The target is aminopyrimidine aminohydrolase from Lactobacillaceae.

Target sequence: MTNISNELFDIAQPVWNLSYQHPFITELAAGQLPIEKFRYYLKQDRYYLEQFGDLHEKIATLIDNPADKDILLVGAASMHDGETDIRSTMFQEIGITLDEIQQTPIAPTAYSYVTHMNYELTNGTTASAVAALLPCYWLYSEIGHRLIHEKSPVPIYQEWLDSYASTEFDTGTDQMIELVNHLGENADSAEQALIKDSFLKSSNYELNFWQMAYTMENWAS

Starting minibinder sequence: MDARYERLLQSDDPDVLTALIFDVVDERKAFIAQHPEYDVDPEPLAVVPRLNRRLTATVAAILERLQ

In silico complex, binder last:
């Protein structure tokens, strides 16, 4: 029996190690990240997570197996319900207003990451589309568990870290790992390559997302 | 609480629960899309707590069956 997720984990380690060591993450944990970069991150992450949640539903329409379909729909529910509650609380604490959200342009990296996931939905296989979603669960769970004891001196930064180390997030991550293994269990070598490529691209987009937030990326024109 | 919703929630048919969570997610999304103030102040909208409770209950029922 081949669990493709074991190989996905192994091939992503070089890029995930860059994510763990990125100044956005290390300064957030140390309480040194300038608040403007965190505000920027939250506004871009709102766009990303709304699209990410919608992709769960879109992929679910391609699946006949009720248990597999249900994993994606639970993920959609978690993104639209749990993330909205956490995000609304953080926006209130930090003073982000609705007008500010509506006036914030979507950065090139956030746009490109969503475009990559939609490309996999349209042009990949169901397994490679799910693999595109998986680093947003798995990498964040790894970050949360690595940093759960850091005790950031900035309370909102610690709230962010705590959310990704929760039992609820772990359960969702484990279910998505189970899903990609189930969908990929009979994949031939060509499909296995698509699944790996999709996952690795999303892992790189996660790293780029930290860099986007750290530099407060903007369009050149 | 809607009696039709409660009956569907108790169904042993996995296709019924799958249809139910899809509907509950879509209803909540449609409501929030018409009320973007929810992104910055979720508490004033009494309807949203009811939609959230339905979503939570439906998710719990599905997770129990996935075990």
């Amino acid at each position: 029996m081949t669990n493709i997720s074991n190989e996905l984990f192994d091939i992503a380690q070089p890029v995930w190690n860059l994510s763990y060591q990125h100044p956005f993450i290390t300064e957030l944990a140390a309480g040194q990240l300038p608040i403007e970069k965190f505000r920027y991150y939250l506004k871009q992450d709102r766009y990303y997570l709304e699209q990410f949640g919608d992709l769960h539903e879109k992929i679910a329409t391609l699946i006949d197996n009720p248990a597999d379909k249900d994993i994606l729909l639970v993920g959609a529910a978690s993104m639209h319900d749990g993330e909205t509650d956490i995000r609304s609380t953080m926006f209130q604490e930090i003073g982000i207003t609705l007008d500010e959200i509506q006036q914030t342009p979507i950065a090139p990296t956030a746009y490109s990451y969503v475009t990559h996931m939609n490309y996999e939905l349209t042009n990949g296989t169901t397994a490679s589309a799910v693999a595109a979603l998986l680093p947003c669960y798995w990498l964040y769970s790894e970050i949360g568990h690595r940093l759960i004891h850091e005790k950031s001196p900035v309370p909102i930064y610690q709230e962010w870290l705590d959310s990704y180390a929760s039992t609820e997030f772990d359960t969702g991550t484990d279910q998505m790992i189970e899903l990609v293994n189930h969908l990929g269990e009979n994949a031939d070598s060509a499909e296995q390559a698509l699944i790996k490529d999709s996952f690795l691209k999303s892992s790189n987009y996660e790293l780029n997302f930290w860099q986007m937030a750290y530099t407060m990326e903007n369009w050149a024109s | 609480m809607d009696a039709r919703y409660e009956r569907l929630l108790q169904s042993d048919d996995p296709d019924v629960l799958t249809a139910l969570i899809f509907d509950v997610v879509d209803e909540r999304k449609a409501f929030i899309a018409q009320h973007p103030e929810y992104d910055v102040d979720p508490e004033p909208l009494a309807v949203v707590p009811r939609l959230n409770r339905r979503l939570t209950a439906t998710v719990a029922a599905i997770l129990e069956r996935l075990q």

However plausible they look, all the structures and binding effects here are computed, not measured.

## Variant 1: arginine at 38

We begin in the binder's loop with p.Tyr38Arg. Think of it as a downgrade to predicted binding. The tyrosine rests against target Thr84 and hydrogen-bonds to Asp85, while its backbone bonds to target Ser88. You might expect arginine to suit a nearby aspartate, but the variant cannot be placed reliably, so we have no new contacts to explain the loss. The starting design remains our incumbent, the best so far.

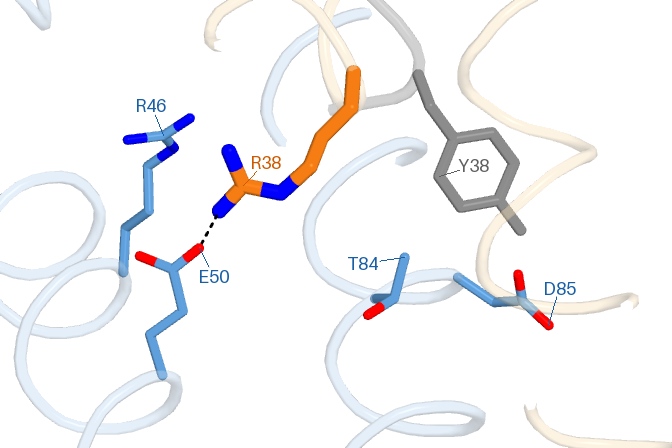
The edit p.Tyr38Arg, with the old side chain gray, the new one orange, and target Arg46, Glu50, Thr84 and Asp85 blue. Each close-up shows one of several predicted models, with close polar atoms joined by dashes; the text counts only contacts that most of the models share.

## Variant 2: isoleucine at 42

Judged against the incumbent, p.Pro42Ile greatly diminishes predicted binding. The proline, in the binder's third helix, touches target Ser88; with isoleucine, the binding arrangement becomes uncertain. Proline restricts the backbone, so it may help set the angle between loop and helix. We keep it.

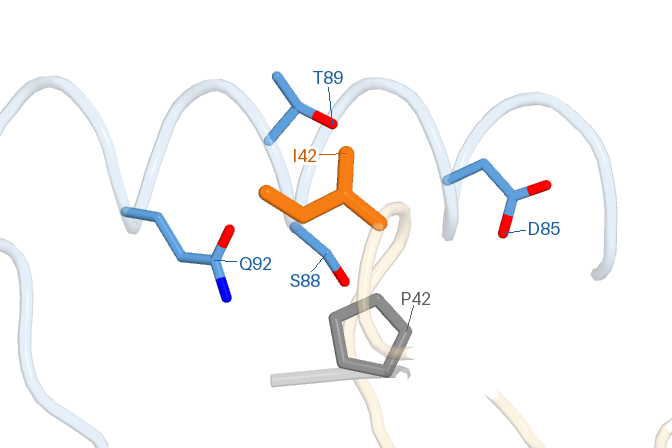
The p.Pro42Ile variant laid onto the incumbent's pose, near target Asp85, Ser88, Thr89 and Gln92.

## Variant 3: alanine at 40

Now p.Val40Ala versus the incumbent: far weaker, by prediction. This loop valine nestles against target Phe91, Thr97 and Leu98. The alanine variant yields no trustworthy pose, but a reasonable inference is that a lone methyl group is too small to cover this largely hydrophobic patch. Valine stays.

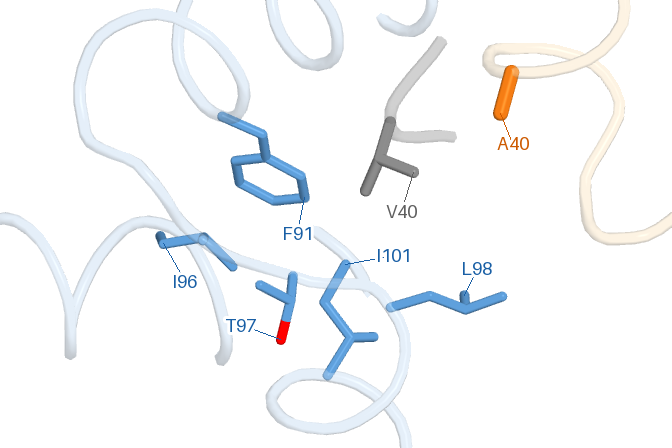
The p.Val40Ala variant laid onto the incumbent's pose, near target Phe91, Thr97, Leu98 and Ile101.

## Variant 4: arginine at 18

In terms of predicted binding, p.Thr18Arg is a large improvement over the incumbent. Here in the binder's second helix, threonine touches target Lys69 and hydrogen-bonds to Asp70. Arginine makes a salt bridge with that aspartate and lies against target Leu73.

The charge pairing plausibly helps, but notice that the whole pose shifts too. Binder Val25 moves from target Ala77 to Glu57, and binder Asp26 no longer sits near the like charge of that glutamate. We carry Arg18 forward.

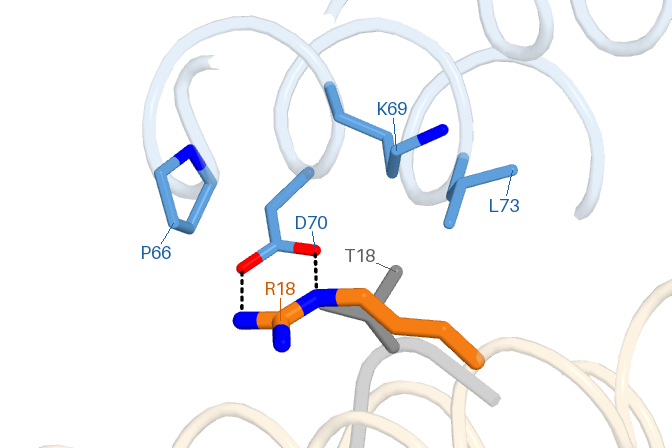
The edit p.Thr18Arg beside target Pro66, Lys69, Asp70 and Leu73.

## Variant 5: positions 29, 39 and 42

When p.Lys29Arg, p.Asp39Val and p.Pro42Thr enter the incumbent together, predicted binding is greatly weakened. Beforehand, binder Lys29 touches target Asp54, loop residue Asp39 forms salt bridges with target Arg46 and Arg87, and binder Pro42 has no consistent partner. Afterward, no dependable pose emerges. Valine cannot make those bridges, and losing proline may again disturb the backbone, but we cannot single out a cause. None of the edits is kept.

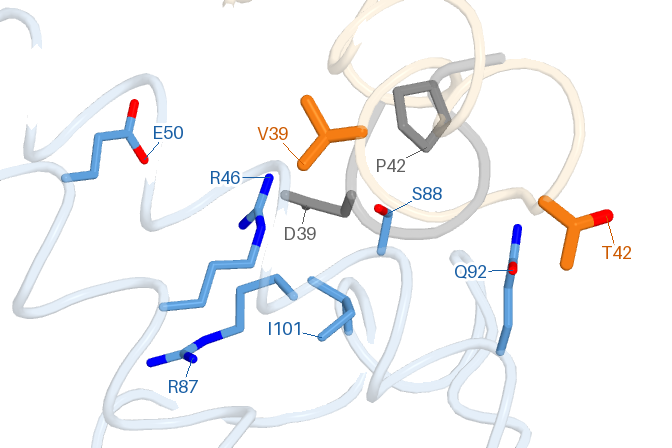
The edits p.Asp39Val and p.Pro42Thr, with target residues including Arg46, Arg87, Ser88 and Ile101.

## Variant 6: tyrosine at 21

The edit is p.Ile21Tyr; the predicted classification, strongly affinity-enhancing. Isoleucine, on the binder's second helix, simply leans on target Leu73. Tyrosine preserves that contact, lies against target Glu57, and hydrogen-bonds both to that glutamate and to the target backbone at Leu73 and Ala77. A ring tipped with a hydroxyl seems well matched to a site that is partly greasy and partly polar. Tyr21 joins the incumbent.

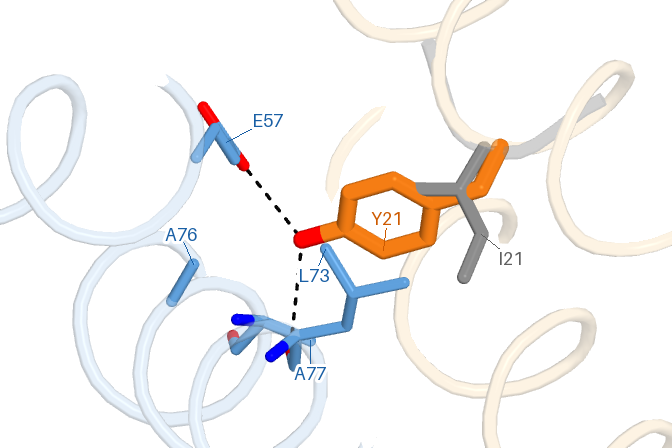
The edit p.Ile21Tyr among target Glu57, Leu73, Ala76 and Ala77.

## Variant 7: tyrosine at 18

Think of p.Arg18Tyr as a neutral edit for predicted binding. The salt bridge to target Asp70 becomes a hydrogen bond, and the ring settles against target Lys69, Asp70 and Leu73. Broader packing may make up for the lost charge pair. With no clear gain, Arg18 stays.

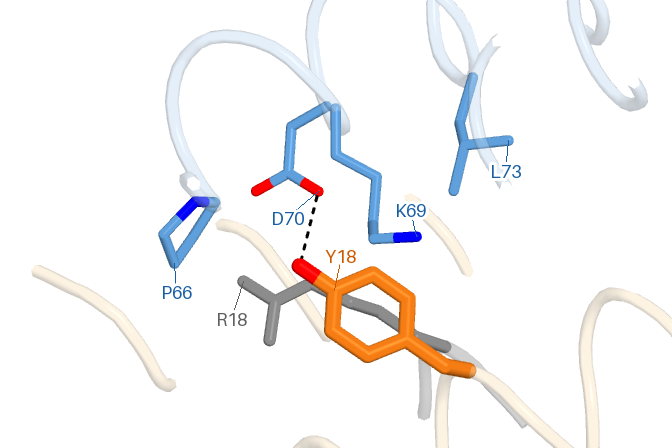
The edit p.Arg18Tyr beside target Pro66, Lys69, Asp70 and Leu73.

## Variant 8: glutamate at 21

Judged against the incumbent, p.Tyr21Glu confers diminished binding in the prediction. The tyrosine's packing and hydrogen bonds disappear, and a negative charge now sits close to target Glu57. Both the lost contacts and the repulsion probably contribute. We retain Tyr21.

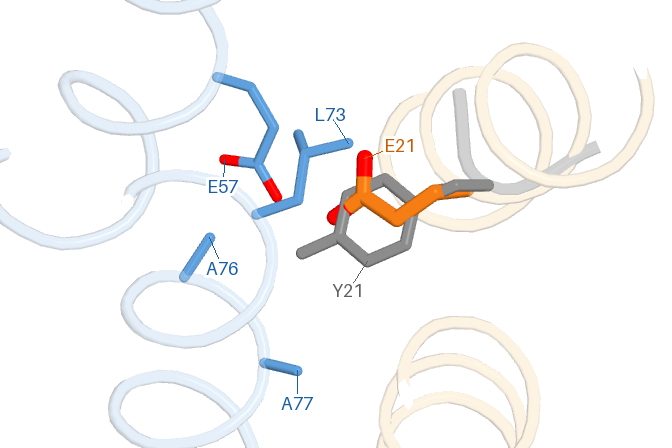
The edit p.Tyr21Glu among target Glu57, Leu73, Ala76 and Ala77.

## Variant 9: threonine at 38

Next, p.Tyr38Thr versus the incumbent: much weaker computed binding. In the current pose, this loop tyrosine hydrogen-bonds to target Glu50 and Arg87, whereas threonine only grazes Arg87. Its neighbors change too: binder Pro36 loses a backbone hydrogen bond to target Arg46, and binder Val40 leaves target Phe91. The cost may therefore come from unsettling the wider loop. Tyr38 stays.

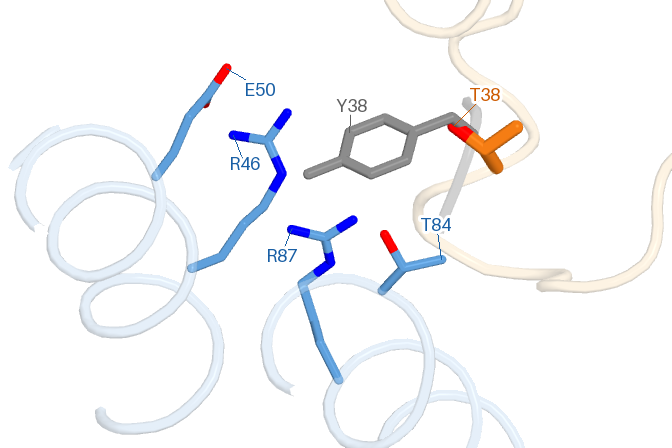
The edit p.Tyr38Thr with target Arg46, Glu50, Thr84 and Arg87.

## Variant 10: histidine at 53

In terms of predicted binding, p.Arg53His is neither a gain nor a loss. Either side chain, projecting from the binder's third helix, merely brushes target Asp81, so there seems to be little at stake. The incumbent stands.

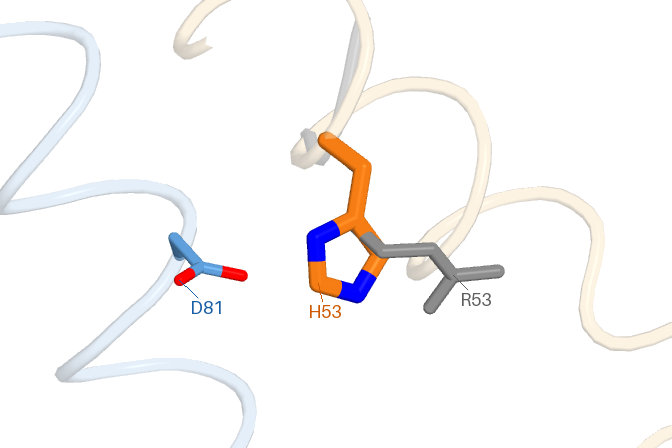
The edit p.Arg53His near target Asp81.

## Variant 11: positions 49, 56 and 59

When p.Pro49Lys, p.Thr56Lys and p.Val59Thr are introduced into the incumbent's third helix, predicted binding improves. Binder position 49, previously without a stable partner, now forms a salt bridge with target Asp85. At 56, threonine hardly reaches target Ala77 and Asp81; lysine lies against both and bridges to target Asp81 and Glu168. At 59, threonine touches target Leu73 and Val74, just as valine does.

Matching lysines to acidic residues is an attractive explanation, although no edit is tested alone. All three go into the new incumbent.

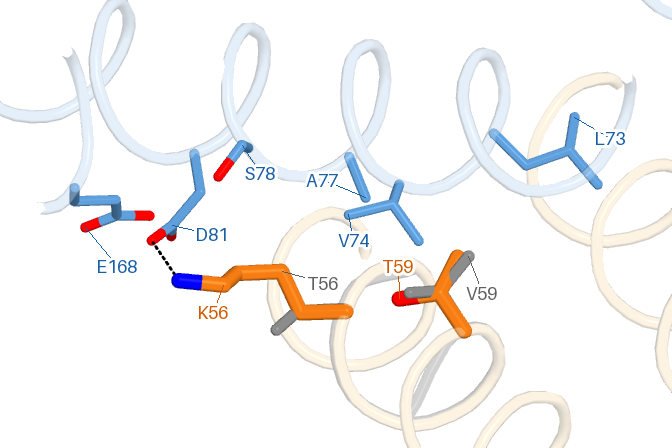
The edits p.Thr56Lys and p.Val59Thr, with target residues including Leu73, Val74, Ala77, Asp81 and Glu168.

## Variant 12: positions 25, 59 and 66

The edits are p.Val25Tyr, p.Thr59Leu and p.Leu66His; the predicted classification, affinity-reducing. Binder Tyr25 keeps valine's contact with target Glu57 and adds a hydrogen bond to Asp54. Binder Leu59 still meets target Leu73 and Val74, and position 66 remains at the fringe. Elsewhere, binder Tyr21 loses its hydrogen bonds to the target backbone. Extra bulk may be nudging the helices out of place, but this variant alone cannot tell us which edit matters. We keep none.

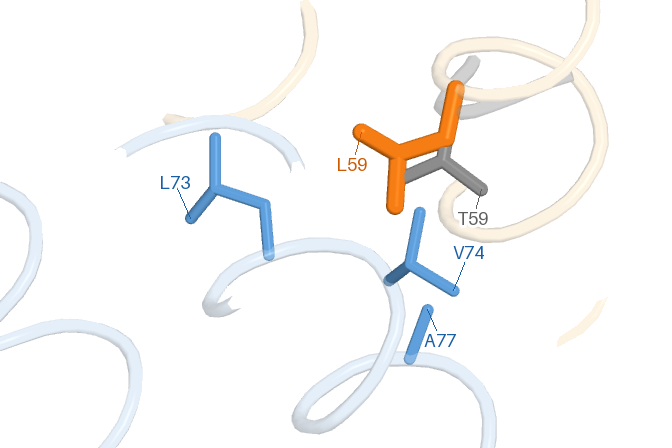
The edit p.Thr59Leu against target Leu73, Val74 and Ala77.

## Variant 13: arginine at 25

Think of p.Val25Arg as making no real difference to expected binding. Where valine only touches target Glu57, arginine forms salt bridges with both Asp54 and Glu57. However, binder Tyr21 loses its bonds to the target backbone, and binder Tyr38 its bond to target Glu50. The gains and losses may simply cancel. Val25 stays.

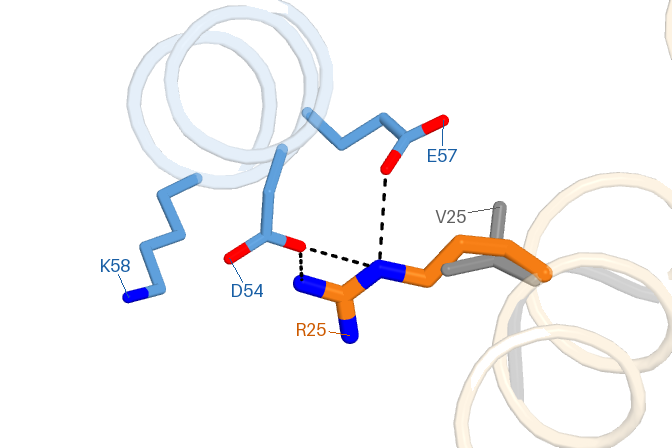
The edit p.Val25Arg facing target Asp54, Glu57 and Lys58.

## Variant 14: histidine at 66

Judged against the incumbent, p.Leu66His alone confers essentially no change in predicted binding. Leucine, at the end of the binder's third helix, just skims target Asp70, and histidine finds no lasting contact. The position appears peripheral, and we leave it as it is.

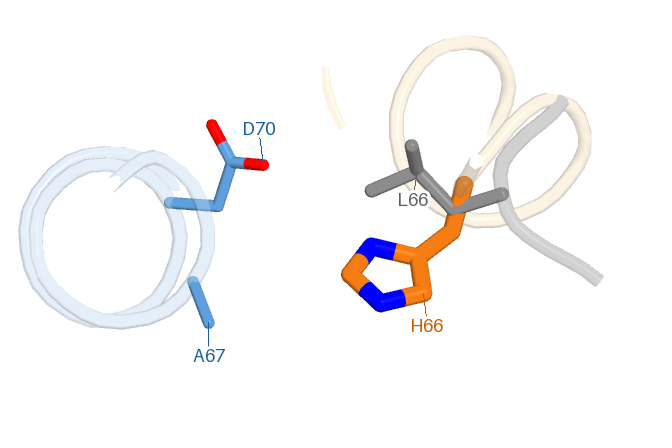
The edit p.Leu66His near target Ala67 and Asp70.

## Variant 15: tyrosine at 25

Now p.Val25Tyr alone versus the incumbent: about equivalent in modelled binding. Tyrosine keeps the contact with target Glu57 and adds packing and a hydrogen bond at Asp54, while binder Leu55 loses touch with target His80. The edit is not kept.

Look back at variant 12: two of its edits are neutral separately. That points toward p.Thr59Leu, or toward an effect of the combination, as the source of its loss.

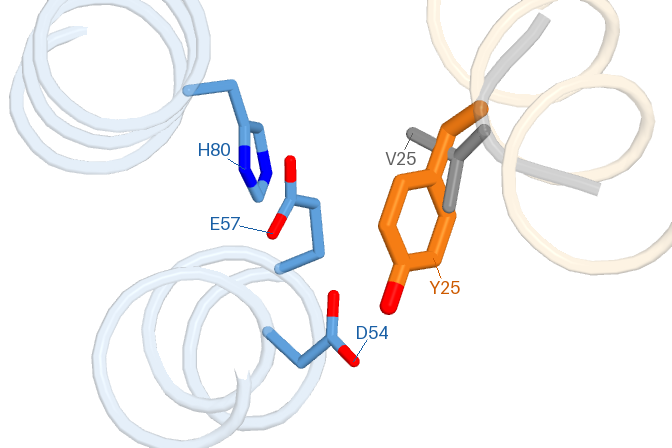
The edit p.Val25Tyr facing target Asp54, Glu57 and His80.

## Variant 16: asparagine at 38

In terms of predicted binding, p.Tyr38Asn is neither a step forward nor a step back. The hydrogen bonds to target Glu50 and Arg87 vanish, and asparagine makes no regular contact in their place. So those bonds look dispensable in this incumbent. Asparagine might preserve a loop shape that arginine and threonine do not, but each is tried in a different background, and the contacts do not settle the matter. Tyr38 stays.

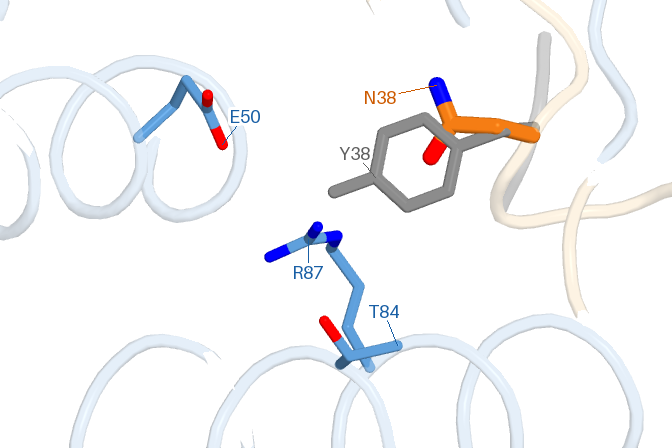
The edit p.Tyr38Asn with target Glu50, Thr84 and Arg87.

## What this target wants

The best design overall is variant 11, which carries p.Thr18Arg, p.Ile21Tyr, p.Pro49Lys, p.Thr56Lys and p.Val59Thr. Its interface is modelled with confidence, and it is predicted to bind far better than the start.

Final sequence: MDARYERLLQSDDPDVLRALYFDVVDERKAFIAQHPEYDVDPEPLAVVKRLNRRLKATTAAILERLQ

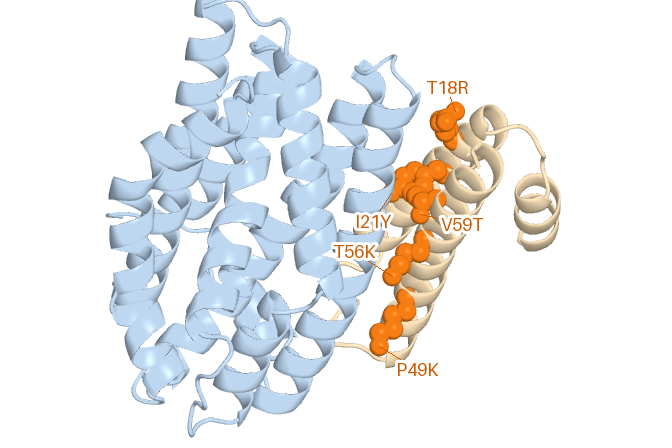
The whole final complex, with the target pale blue, the binder pale orange, and side chains that differ from the start as orange spheres.

On the binder's second helix, the predictions favor arginine at 18 to engage target Asp70, with tyrosine doing about as well. At 21 they favor tyrosine, which combines packing on target Leu73 with hydrogen bonds to Glu57 and the target backbone. On the third helix they favor, as a set, lysines at 49 and 56 facing target Asp85, Asp81 and Glu168, and a compact threonine at 59.

The binder's loop meets different chemistry. There the favored design keeps an acid at 39 for target Arg46 and Arg87, valine at 40 for the hydrophobic patch of target Phe91, Leu98 and Ile101, and proline just beyond at 42. Tyrosine or asparagine serves at 38.

The predictions argue against glutamate at binder position 21, arginine or threonine at 38, shrinking Val40, replacing Pro42 and, less certainly, removing the acid at 39 or enlarging 59. They are indifferent to the single edits tried at 25, 53 and 66. Above all, they favor new contacts that suit the target's local chemistry while leaving the binder's main anchors in place.